A binder to this site on a calcium-binding protein from Neisseria must grip a surface made mostly of loops, where acidic and basic side chains lie close together and hydrophobic ones are comparatively few. The chemical problem is to make contacts that repay the cost of stripping water from such polar groups. Every structure and binding effect described here is calculated, and none is measured.

The target sequence is: QQGSEQNDYLYAYAEGSTLDGLGGNDTLNGDKGNDTLNGGSGNDTLNGNNGNDVLNGGEGNDNLNGNSGDDTLDGGIGNDYLIGGEGRDTYIFVKGHGRDTVSNYDSGSISIDNLLFENAESIHAIFSRSGNDLLVKAFGKDDQVTVQGYFYSENYRHAHFTFADKKLANNEIMNLVV

The starting antibody Fv is: VH: QVQLQQSDAELVKPGASVKISCKASGYDFTTYFIHWVKQKPEQGLEWIGYIDPDDNTAKYNEKFKGKATLTADKSSSTAYMQLNSLTSEDSAVYFCKMLPFDYWGQGTTLTVSS VL: DIVMTQSQKFMSTSLGNRVSVTCKASQNVDDYLAWFQQKPGQSPKTLIYSASKRNSGVPDRFTGSGSGTDFTLTINNVQSEDLAEYFCQQSVRNPTTFGGGTKLEIK

A model of the two together, with the target as the first chain:
């Protein structure tokens, strides 16, 4: 299903769908099934809902919510807001990703999510604290991930941080905070 | 001292499978990923993927999905790459490599002969 | 995939000269470019990362320059041990991809 260059509302069927918002500020809803949601350009809202979904924000400041299932969230370029939800979710960051925010709260505590910094080496990443948030700069000063509430409680720390060279656990991250 | 020791050269028939090994020493094998690279004279180098030896999860270049399977055995500190359904296009030198430091295996030459 | 092109497959020079190996990317790769040296019968070694930063132990006569799509590895005061093939690699997008290589011969 494909939108237009205007603000669209797209809805997937239960058998798994590919939705493409194109331009404009779109709202894409996966509902059931393992869906692929592409926001395109503009400030988009992507809801995976049930199933193992792939959410691509594209350009612009996007809101991505995986909800249930094992989801893959790529905010793209711009300042994006990413919520994996329930399940084992993967957040993808590449050079040029901008200033993104991850809300990785999970009181259920049986799932371990993954923040994946593609092609960045952990020895070059900078970890810092702002209030209760963890700031990660893996690609120089212009790109930043804010992990909300990271220092508030363990419910915000159900994730690993994966780089090209290794995977870092939370105790390793806490030893690296400057 | 860190060392990646690869298995010996292989001569195999088309259609067969081969498993190339990369034995690590000199560091905690589970700490760093092992990457695999293919080298053909005319085509240069191609990245195949990596294996996380801690939990045996792998990431692949899409081009090599179905062709290559990456695994690791913690007890022997050895990473493996299995290549399936071999053709002459798979004839190459294959390297394993550790990041973030510049440690490479010595290479394993695979020849697929009709 | 991002295509990395090294247009010169072979280069020949004399000891002490300066040579430049070029690499073009099909898309903007910013400074996420590395240069490797591979001597005959050996594994590759990283010379340059982040387009211009020398890897540990690499002599000052190797310098990298460029950003975006056009990159150059410059070897000043060429030595006999520089007989090798040189590759560029982008790491901005998966799959990471390599140039076809440039073989340096010394007369």
């Amino acid at each position: 299903q494909q939108g237009s260059e205007q603000n669209d509302y797209l809805y997937a069927y239960a058998e798994g769908s590919t939705l493409d918002g194109l331009g404009g500020n779109d709202t894409l809803n996966g509902d059931k099934g393992n869906d692929t949601l592409n926001g395109g350009s503009g400030n988009d809202t992507l809801n995976g809902n049930n199933g193992n979904d792939v959410l691509n924000g594209g350009e612009g400041n996007d809101n991505l919510n995986g909800n249930s299932g094992d989801d893959t969230l790529d905010g793209g370029i711009g300042n994006d807001y990413l919520i994996g939800g329930e399940g084992r979710d993967t957040y993808i960051f590449v050079k040029g990703h901008g200033r993104d925010t991850v809300s990785n709260y999970d009181s259920g505590s049986i799932s371990i999510d993954n923040l994946l910094f593609e092609n960045a080496e952990s020895i070059h990443a900078i970890f810092s604290r702002s209030g209760n948030d963890l700031l990660v700069k893996a690609f120089g000063k212009d790109d930043q991930v804010t992990v909300q509430g990271y220092f508030y409680s363990e419910n915000y720390r159900h994730a690993h941080f994966t780089f090209a060279d290794k995977k870092l656990a939370n105790n390793e991250i806490m030893n690296l905070v400057v | 001292q860190v060392q990646l020791q690869q298995s010996d050269a292989e001569l195999v028939k088309p259609g067969a499978s081969v498993k190339i090994s990369c034995k690590a020493s000199g560091y905690d094998f589970t700490t760093y990923f092992i990457h695999w690279v293919k080298q053909k004279p005319e085509q240069g180098l191609e990245w195949i993927g990596y294996i996380d030896p801690d939990d045996n999860t792998a990431k692949y270049n899409e081009k090599f999905k179905g062709k290559a399977t990456l695994t690791a055995d913690k007890s022997s500190s050895t990473a493996y790459m299995q290549l399936n359904s071999l053709t002459s296009e798979d004839s190459a030198v294959y390297f394993c490599k550790m990041l973030p430091f510049d440690y490479w295996g010595q290479g394993t030459t695979l020849t697929v002969s009709s | 995939d991002i295509v990395m092109t090294q247009s010169q497959k072979f280069m020949s020079t004399s000891l002490g000269n300066r040579v430049s190996v070029t690499c073009k990317a099909s898309q903007n790769v910013d400074d996420y470019l590395a240069w490797f040296q591979q001597k005959p019968g050996q594994s590759p070694k990283t010379l340059i990362y982040s387009a211009s930063k020398r890897n540990s132990g690499v002599p000052d006569r190797f310098t990298g320059s460029g950003s975006g799509t056009d990159f150059t590895l410059t070897i000043n005061n060429v030595q006999s041990e520089d007989l090798a093939e040189y590759f560029c690699q982008q790491s901005v997008r998966n799959p990471t991809t390599f140039g076809g290589g440039t073989k340096l011969e010394i007369k």

Residues are numbered sequentially along each chain, not by an antibody convention. Binder residues are labelled heavy or light, and unlabelled residues belong to the target. Each trial modifies the template, the best design so far, and is compared with it.

## Trial 1: heavy 100, light 96

With heavy P100→L and light T96→Y, predicted affinity is much lower. Heavy P100, in CDR-H3, rests against E121, I123 and D165, whereas light T96, in CDR-L3, makes no lasting contact. The variant cannot be placed reliably on the target. Losing proline's rigidity or adding tyrosine's bulk could be responsible, and neither substitution is kept.

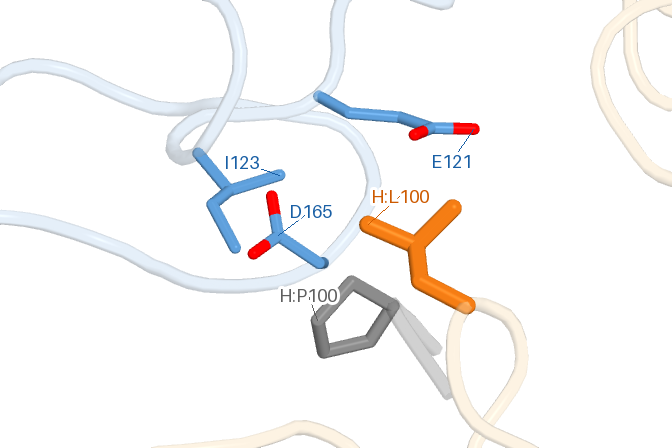
Heavy P100→L beside E121, I123 and D165, with the old side chain gray, the new one orange and target residues blue. Dashes in these pictures mark polar contacts in a single prediction; the discussion ignores those that don't recur across predictions.

## Trial 2: heavy 31 and 33, light 55

Binding after heavy T31→S, heavy F33→L and light N55→H is predicted to be far weaker, and no dependable binding mode emerges. In CDR-H1, heavy F33 lies across T162 and A164 through K167, with a main-chain hydrogen bond to D165. Heavy T31 only grazes D165 and K166, and light N55, in CDR-L2, has no stable contact. Loss of the broad aromatic face is the likeliest cause, though it is not isolated. The template stands.

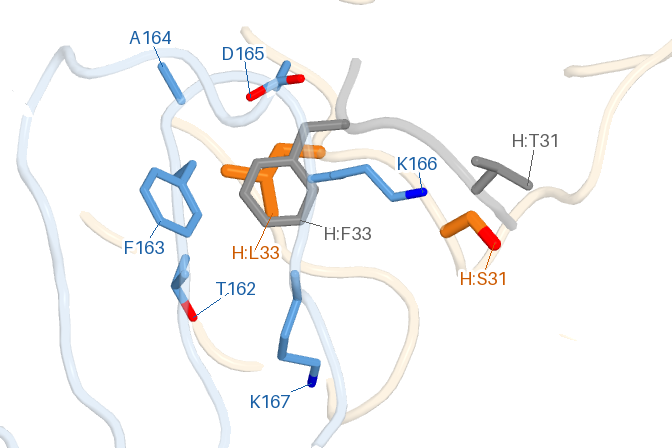
Heavy F33→L and T31→S with target residues T162 through K167.

## Trial 3: light 94

The light N94→H variant is computed to be detrimental. This CDR-L3 asparagine lies against E118 and hydrogen-bonds to N119. With histidine the complex becomes uncertain, perhaps because a rigid ring fits less readily than a small amide. Asparagine stays.

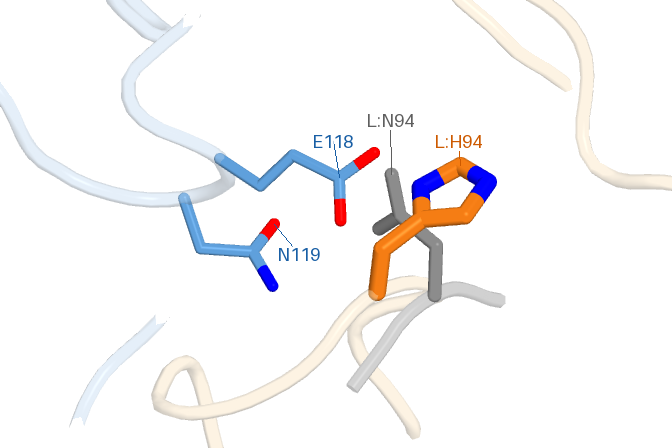
Light N94→H near E118 and N119.

## Trial 4: heavy 32 and 99

Under heavy Y32→F and L99→I, modelled affinity falls sharply. Heavy Y32, in CDR-H1, packs against D165 and K166, and heavy L99, in CDR-H3, against A164 and D165. Removing a hydroxyl and moving a branch point are conservative changes, yet together they leave no convincing complex, suggesting a close fit around D165. Both are discarded.

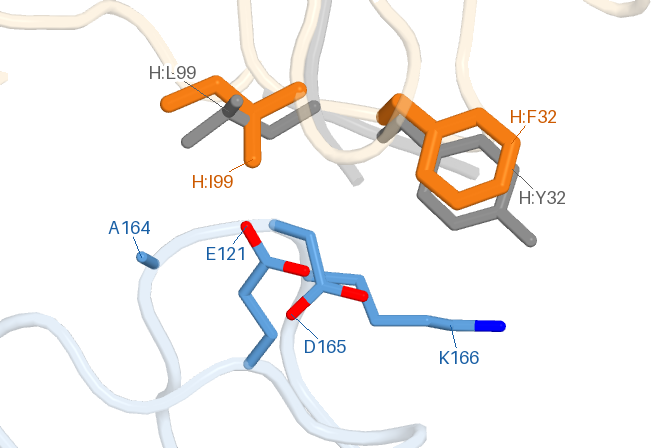
Heavy L99→I and Y32→F with E121, A164, D165 and K166.

## Trial 5: heavy 32, light 32 and 49

Combining heavy Y32→D, light Y32→N and light Y49→F gives much lower predicted affinity. Two contacting rings disappear: heavy Y32 from D165 and K166, and light Y32, in CDR-L1, from K95 and F139. The framework residue light Y49 has no persistent contact. The variant's placement is unresolved, plausibly because short polar side chains cannot replace that packing. The template is unchanged.

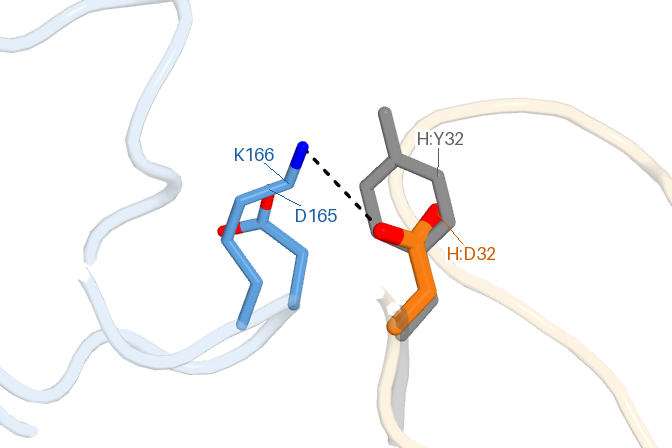
Heavy Y32→D beside D165 and K166.

## Trial 6: heavy 50, light 91

After heavy Y50→L and light S91→P, computed binding is far weaker, with no well-defined complex. Heavy Y50, in CDR-H2, merely brushes L116 and T162. Light S91, in CDR-L3, packs against N119 and hydrogen-bonds to it through the main chain. Proline could distort that backbone, although the lost tyrosine may also matter. Neither change is retained.

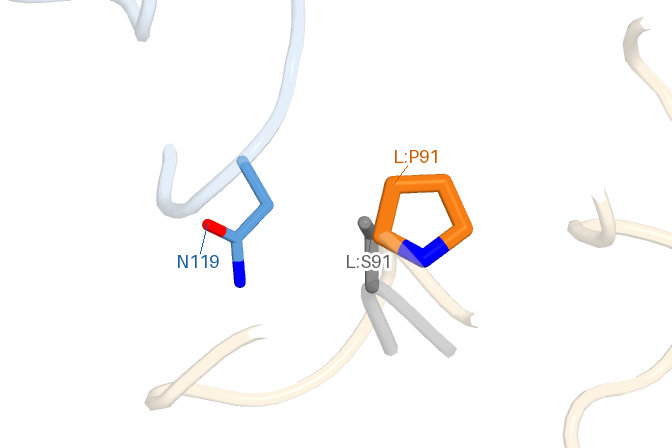
Light S91→P next to N119.

## Trial 7: heavy 35

Heavy H35→G is predicted to be strongly detrimental. This CDR-H1 histidine hydrogen-bonds to the backbone of A164, and without it the binder finds no reliable position. Glycine removes the bonding group and probably leaves a cavity, so this single substitution marks the histidine as important. It remains in the template.

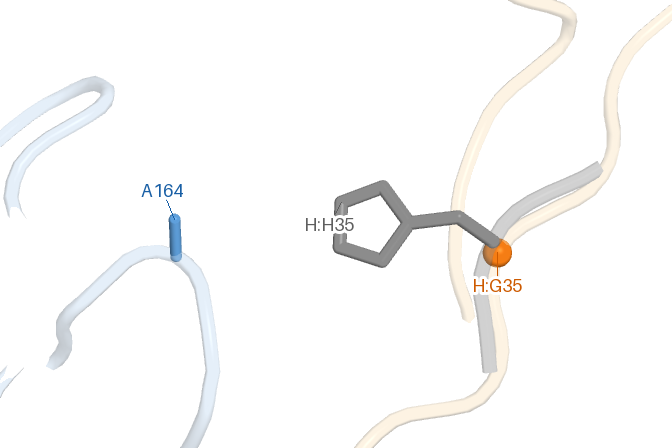
Heavy H35→G near A164, with the variant superimposed on the earlier design's pose.

## Trial 8: light 94

Under light N94→Y, expected affinity drops steeply. The asparagine's contacts with E118 and N119 again give way to an uncertain complex. Tyrosine is larger than histidine and fares worse, which suggests limited room for rings here. It is not adopted.

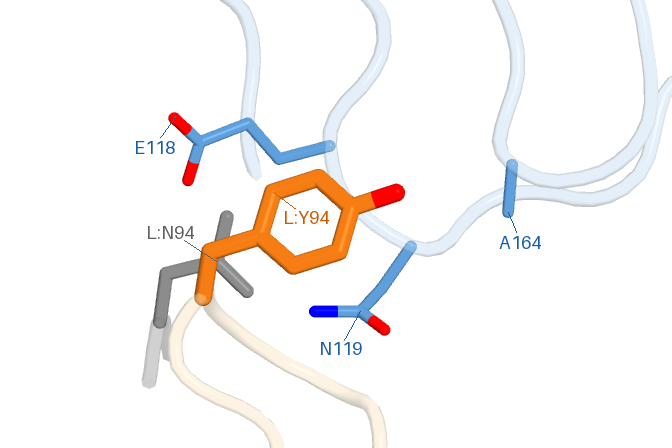
Light N94→Y with E118, N119 and A164.

## Trial 9: light 30

With light D30→W, predicted affinity is much higher. This CDR-L1 position packs against K95 both before and after, but the aspartate forms no salt bridge there. An indole can cover the lysine's hydrocarbon stem and may attract its charge through a cation–π interaction, a plausible source of the gain. Although light S91 loses its packing against N119, the variant becomes the template.

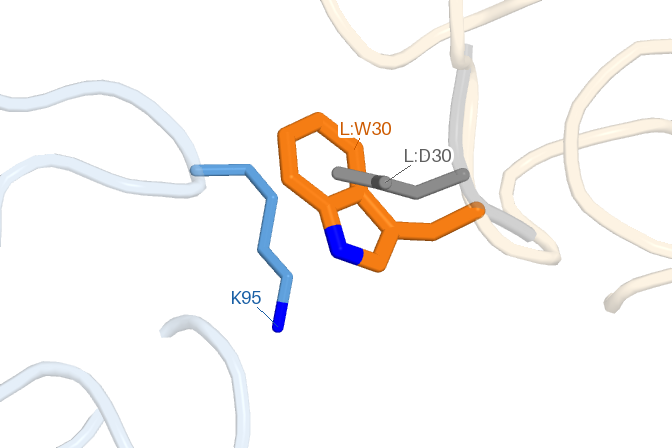
Light D30→W beside K95.

## Trial 10: heavy 34, light 30

Binding after heavy I34→L and light W30→G is modelled as weaker. Heavy 34, in CDR-H1, has no stable target contact in either form, while glycine at light 30 scarcely reaches K95. This supports the value of covering the lysine, though the heavy substitution may contribute. The template keeps both its residues.

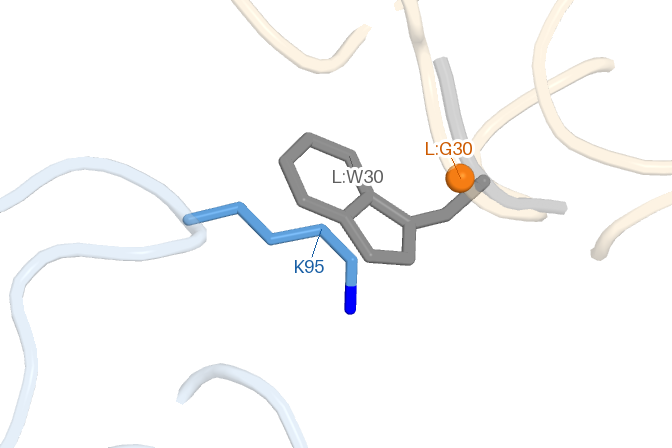
Light W30→G beside K95.

## Trial 11: heavy 29, light 52 and 94

The variant carrying heavy F29→I, light S52→T and light N94→E is computed to be beneficial. The first two positions, in CDR-H1 and CDR-L2, make no lasting target contact before or after. Light E94 still packs against E118, but loses the hydrogen bond to N119 and brings like charges together. Meanwhile, light R93 gains a main-chain hydrogen bond to N119, which may compensate. The contacts do not fully explain the improvement, and all three substitutions are carried forward without individual credit.

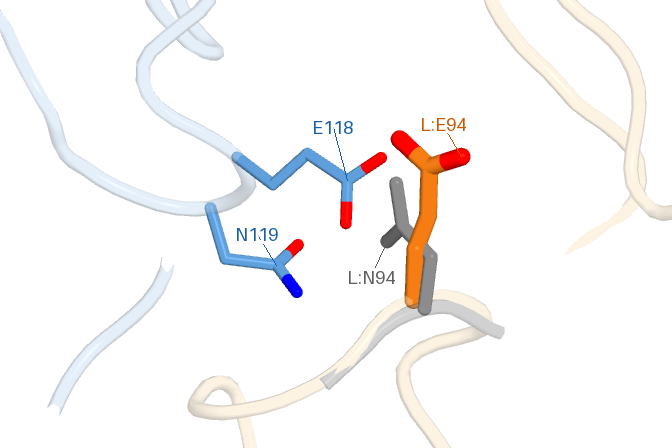
Light N94→E with E118 and N119.

## Trial 12: heavy 31 and 99

Under heavy T31→P and L99→I, modelled affinity declines greatly. Proline, like threonine, only skims D165 and K166. Isoleucine keeps contact with D165 but exchanges A164 for E121, and light R93 loses a hydrogen bond to the K95 backbone. Both variants containing this isoleucine fare badly, hinting that leucine's shape suits A164, but proline may also strain CDR-H1. The template stands.

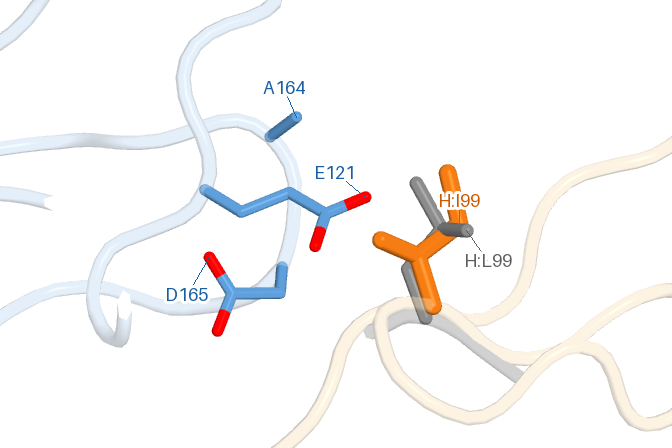
Heavy L99→I among E121, A164 and D165.

## Trial 13: heavy 31 and 32, light 32

With heavy T31→L, heavy Y32→E and light Y32→E, predicted affinity is far lower, and the binding mode is unresolved. Heavy T31 has only marginal contacts, but heavy Y32 packs against D165 and K166, and light Y32 against K95. Glutamates could in principle pair with these lysines, yet apparently cannot make up for the rings, and one may be repelled by D165. None of the three is kept.

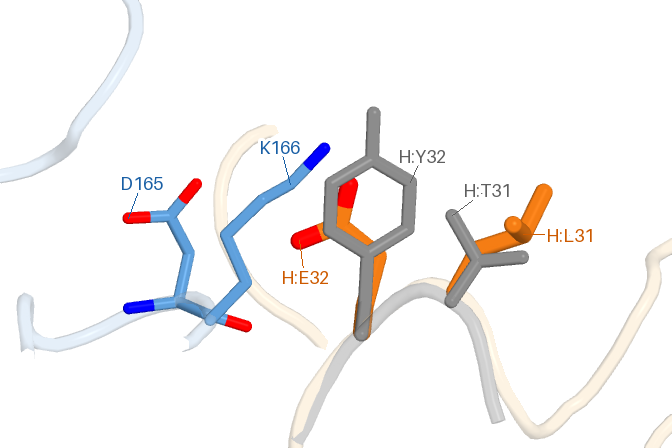
Heavy Y32→E and T31→L near D165 and K166.

## Trial 14: heavy 52, light 91

Binding after heavy D52→G and light S91→R is predicted to be stronger. In CDR-H2, glycine gives up the aspartate's salt bridge to K167, while heavy T57 gains packing against that lysine and heavy D55 keeps its own salt bridge. Light R91 touches N119 lightly, as serine does, and also just reaches E121. Repacking around K167 or a more positive charge near E121 could explain the gain. Both substitutions enter the template.

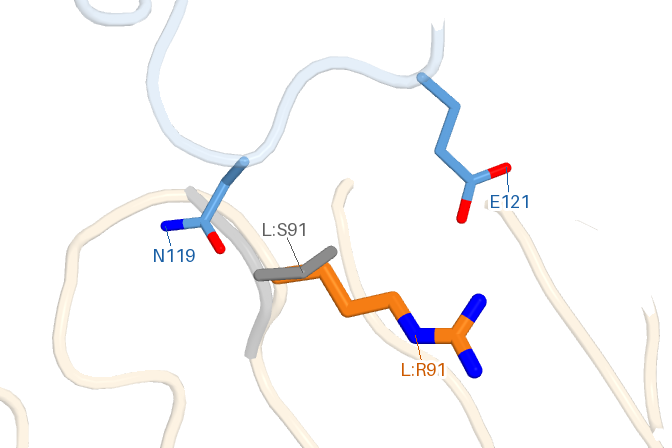
Light S91→R near N119 and E121.

## Trial 15: heavy 32 and 57, light 32

The combination of heavy Y32→L, heavy T57→S and light Y32→D is computed to be severely detrimental, yielding no trustworthy complex. In the template, heavy Y32 packs against D165 and K166, and heavy T57 packs against and hydrogen-bonds to K167. Light Y32 lies against K95 and hydrogen-bonds to the F139 backbone. Each replacement is smaller, so lost packing is a reasonable inference, though the blame cannot be divided. All three are dropped.

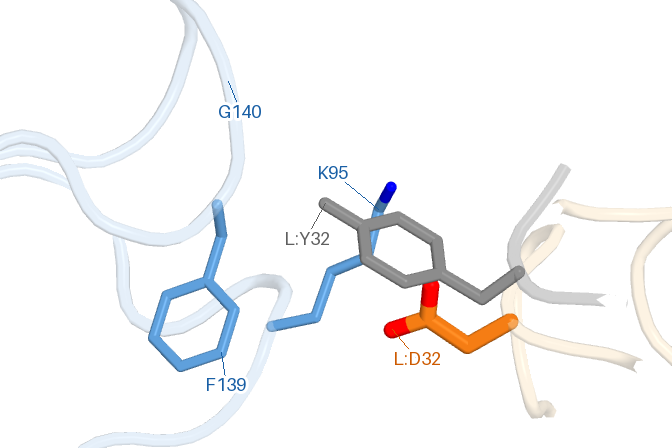
Light Y32→D with K95, F139 and G140.

## What the target asks of a binder

The best design comes from trial 14 and carries heavy F29→I and D52→G with light D30→W, S52→T, S91→R and N94→E. Its interface is modelled with confidence, and its predicted binding is far stronger than that of the starting Fv.

Its sequence is: VH: QVQLQQSDAELVKPGASVKISCKASGYDITTYFIHWVKQKPEQGLEWIGYIGPDDNTAKYNEKFKGKATLTADKSSSTAYMQLNSLTSEDSAVYFCKMLPFDYWGQGTTLTVSS VL: DIVMTQSQKFMSTSLGNRVSVTCKASQNVWDYLAWFQQKPGQSPKTLIYSATKRNSGVPDRFTGSGSGTDFTLTINNVQSEDLAEYFCQQRVREPTTFGGGTKLEIK

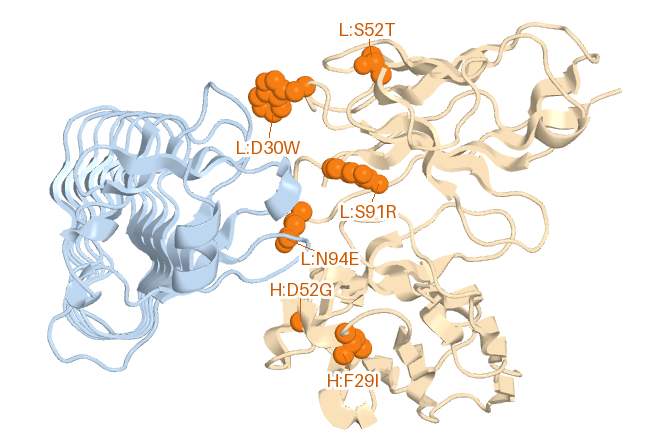
The final complex, with the target pale blue, the binder pale orange and side chains that differ from the start as orange spheres.

The predictions favor broad side chains laid against the target's charged loops. Around K95, that means tryptophan at light 30, the only gain traced to a single substitution, alongside light Y32, V92 and R93. Along T162 to K167, they favor aromatic heavy Y32 and F33, hydrogen bonding from heavy H35, and compact packing from heavy L99 and P100. Of these heavy residues, only H35 is tested alone.

Polar contacts complete the interface: heavy D55 and T57 hold K167, heavy K59 pairs with E118, and the light R93 backbone engages N119. Improved combinations accommodate glycine at heavy 52, arginine at light 91 and glutamate at light 94, so formal charge alone is a poor guide. The predictions disfavor rings at light 94 and glycine at heavy 35 and, less certainly, proline at light 91, isoleucine at heavy 99, and exchanging the contacting aromatics for smaller or acidic side chains.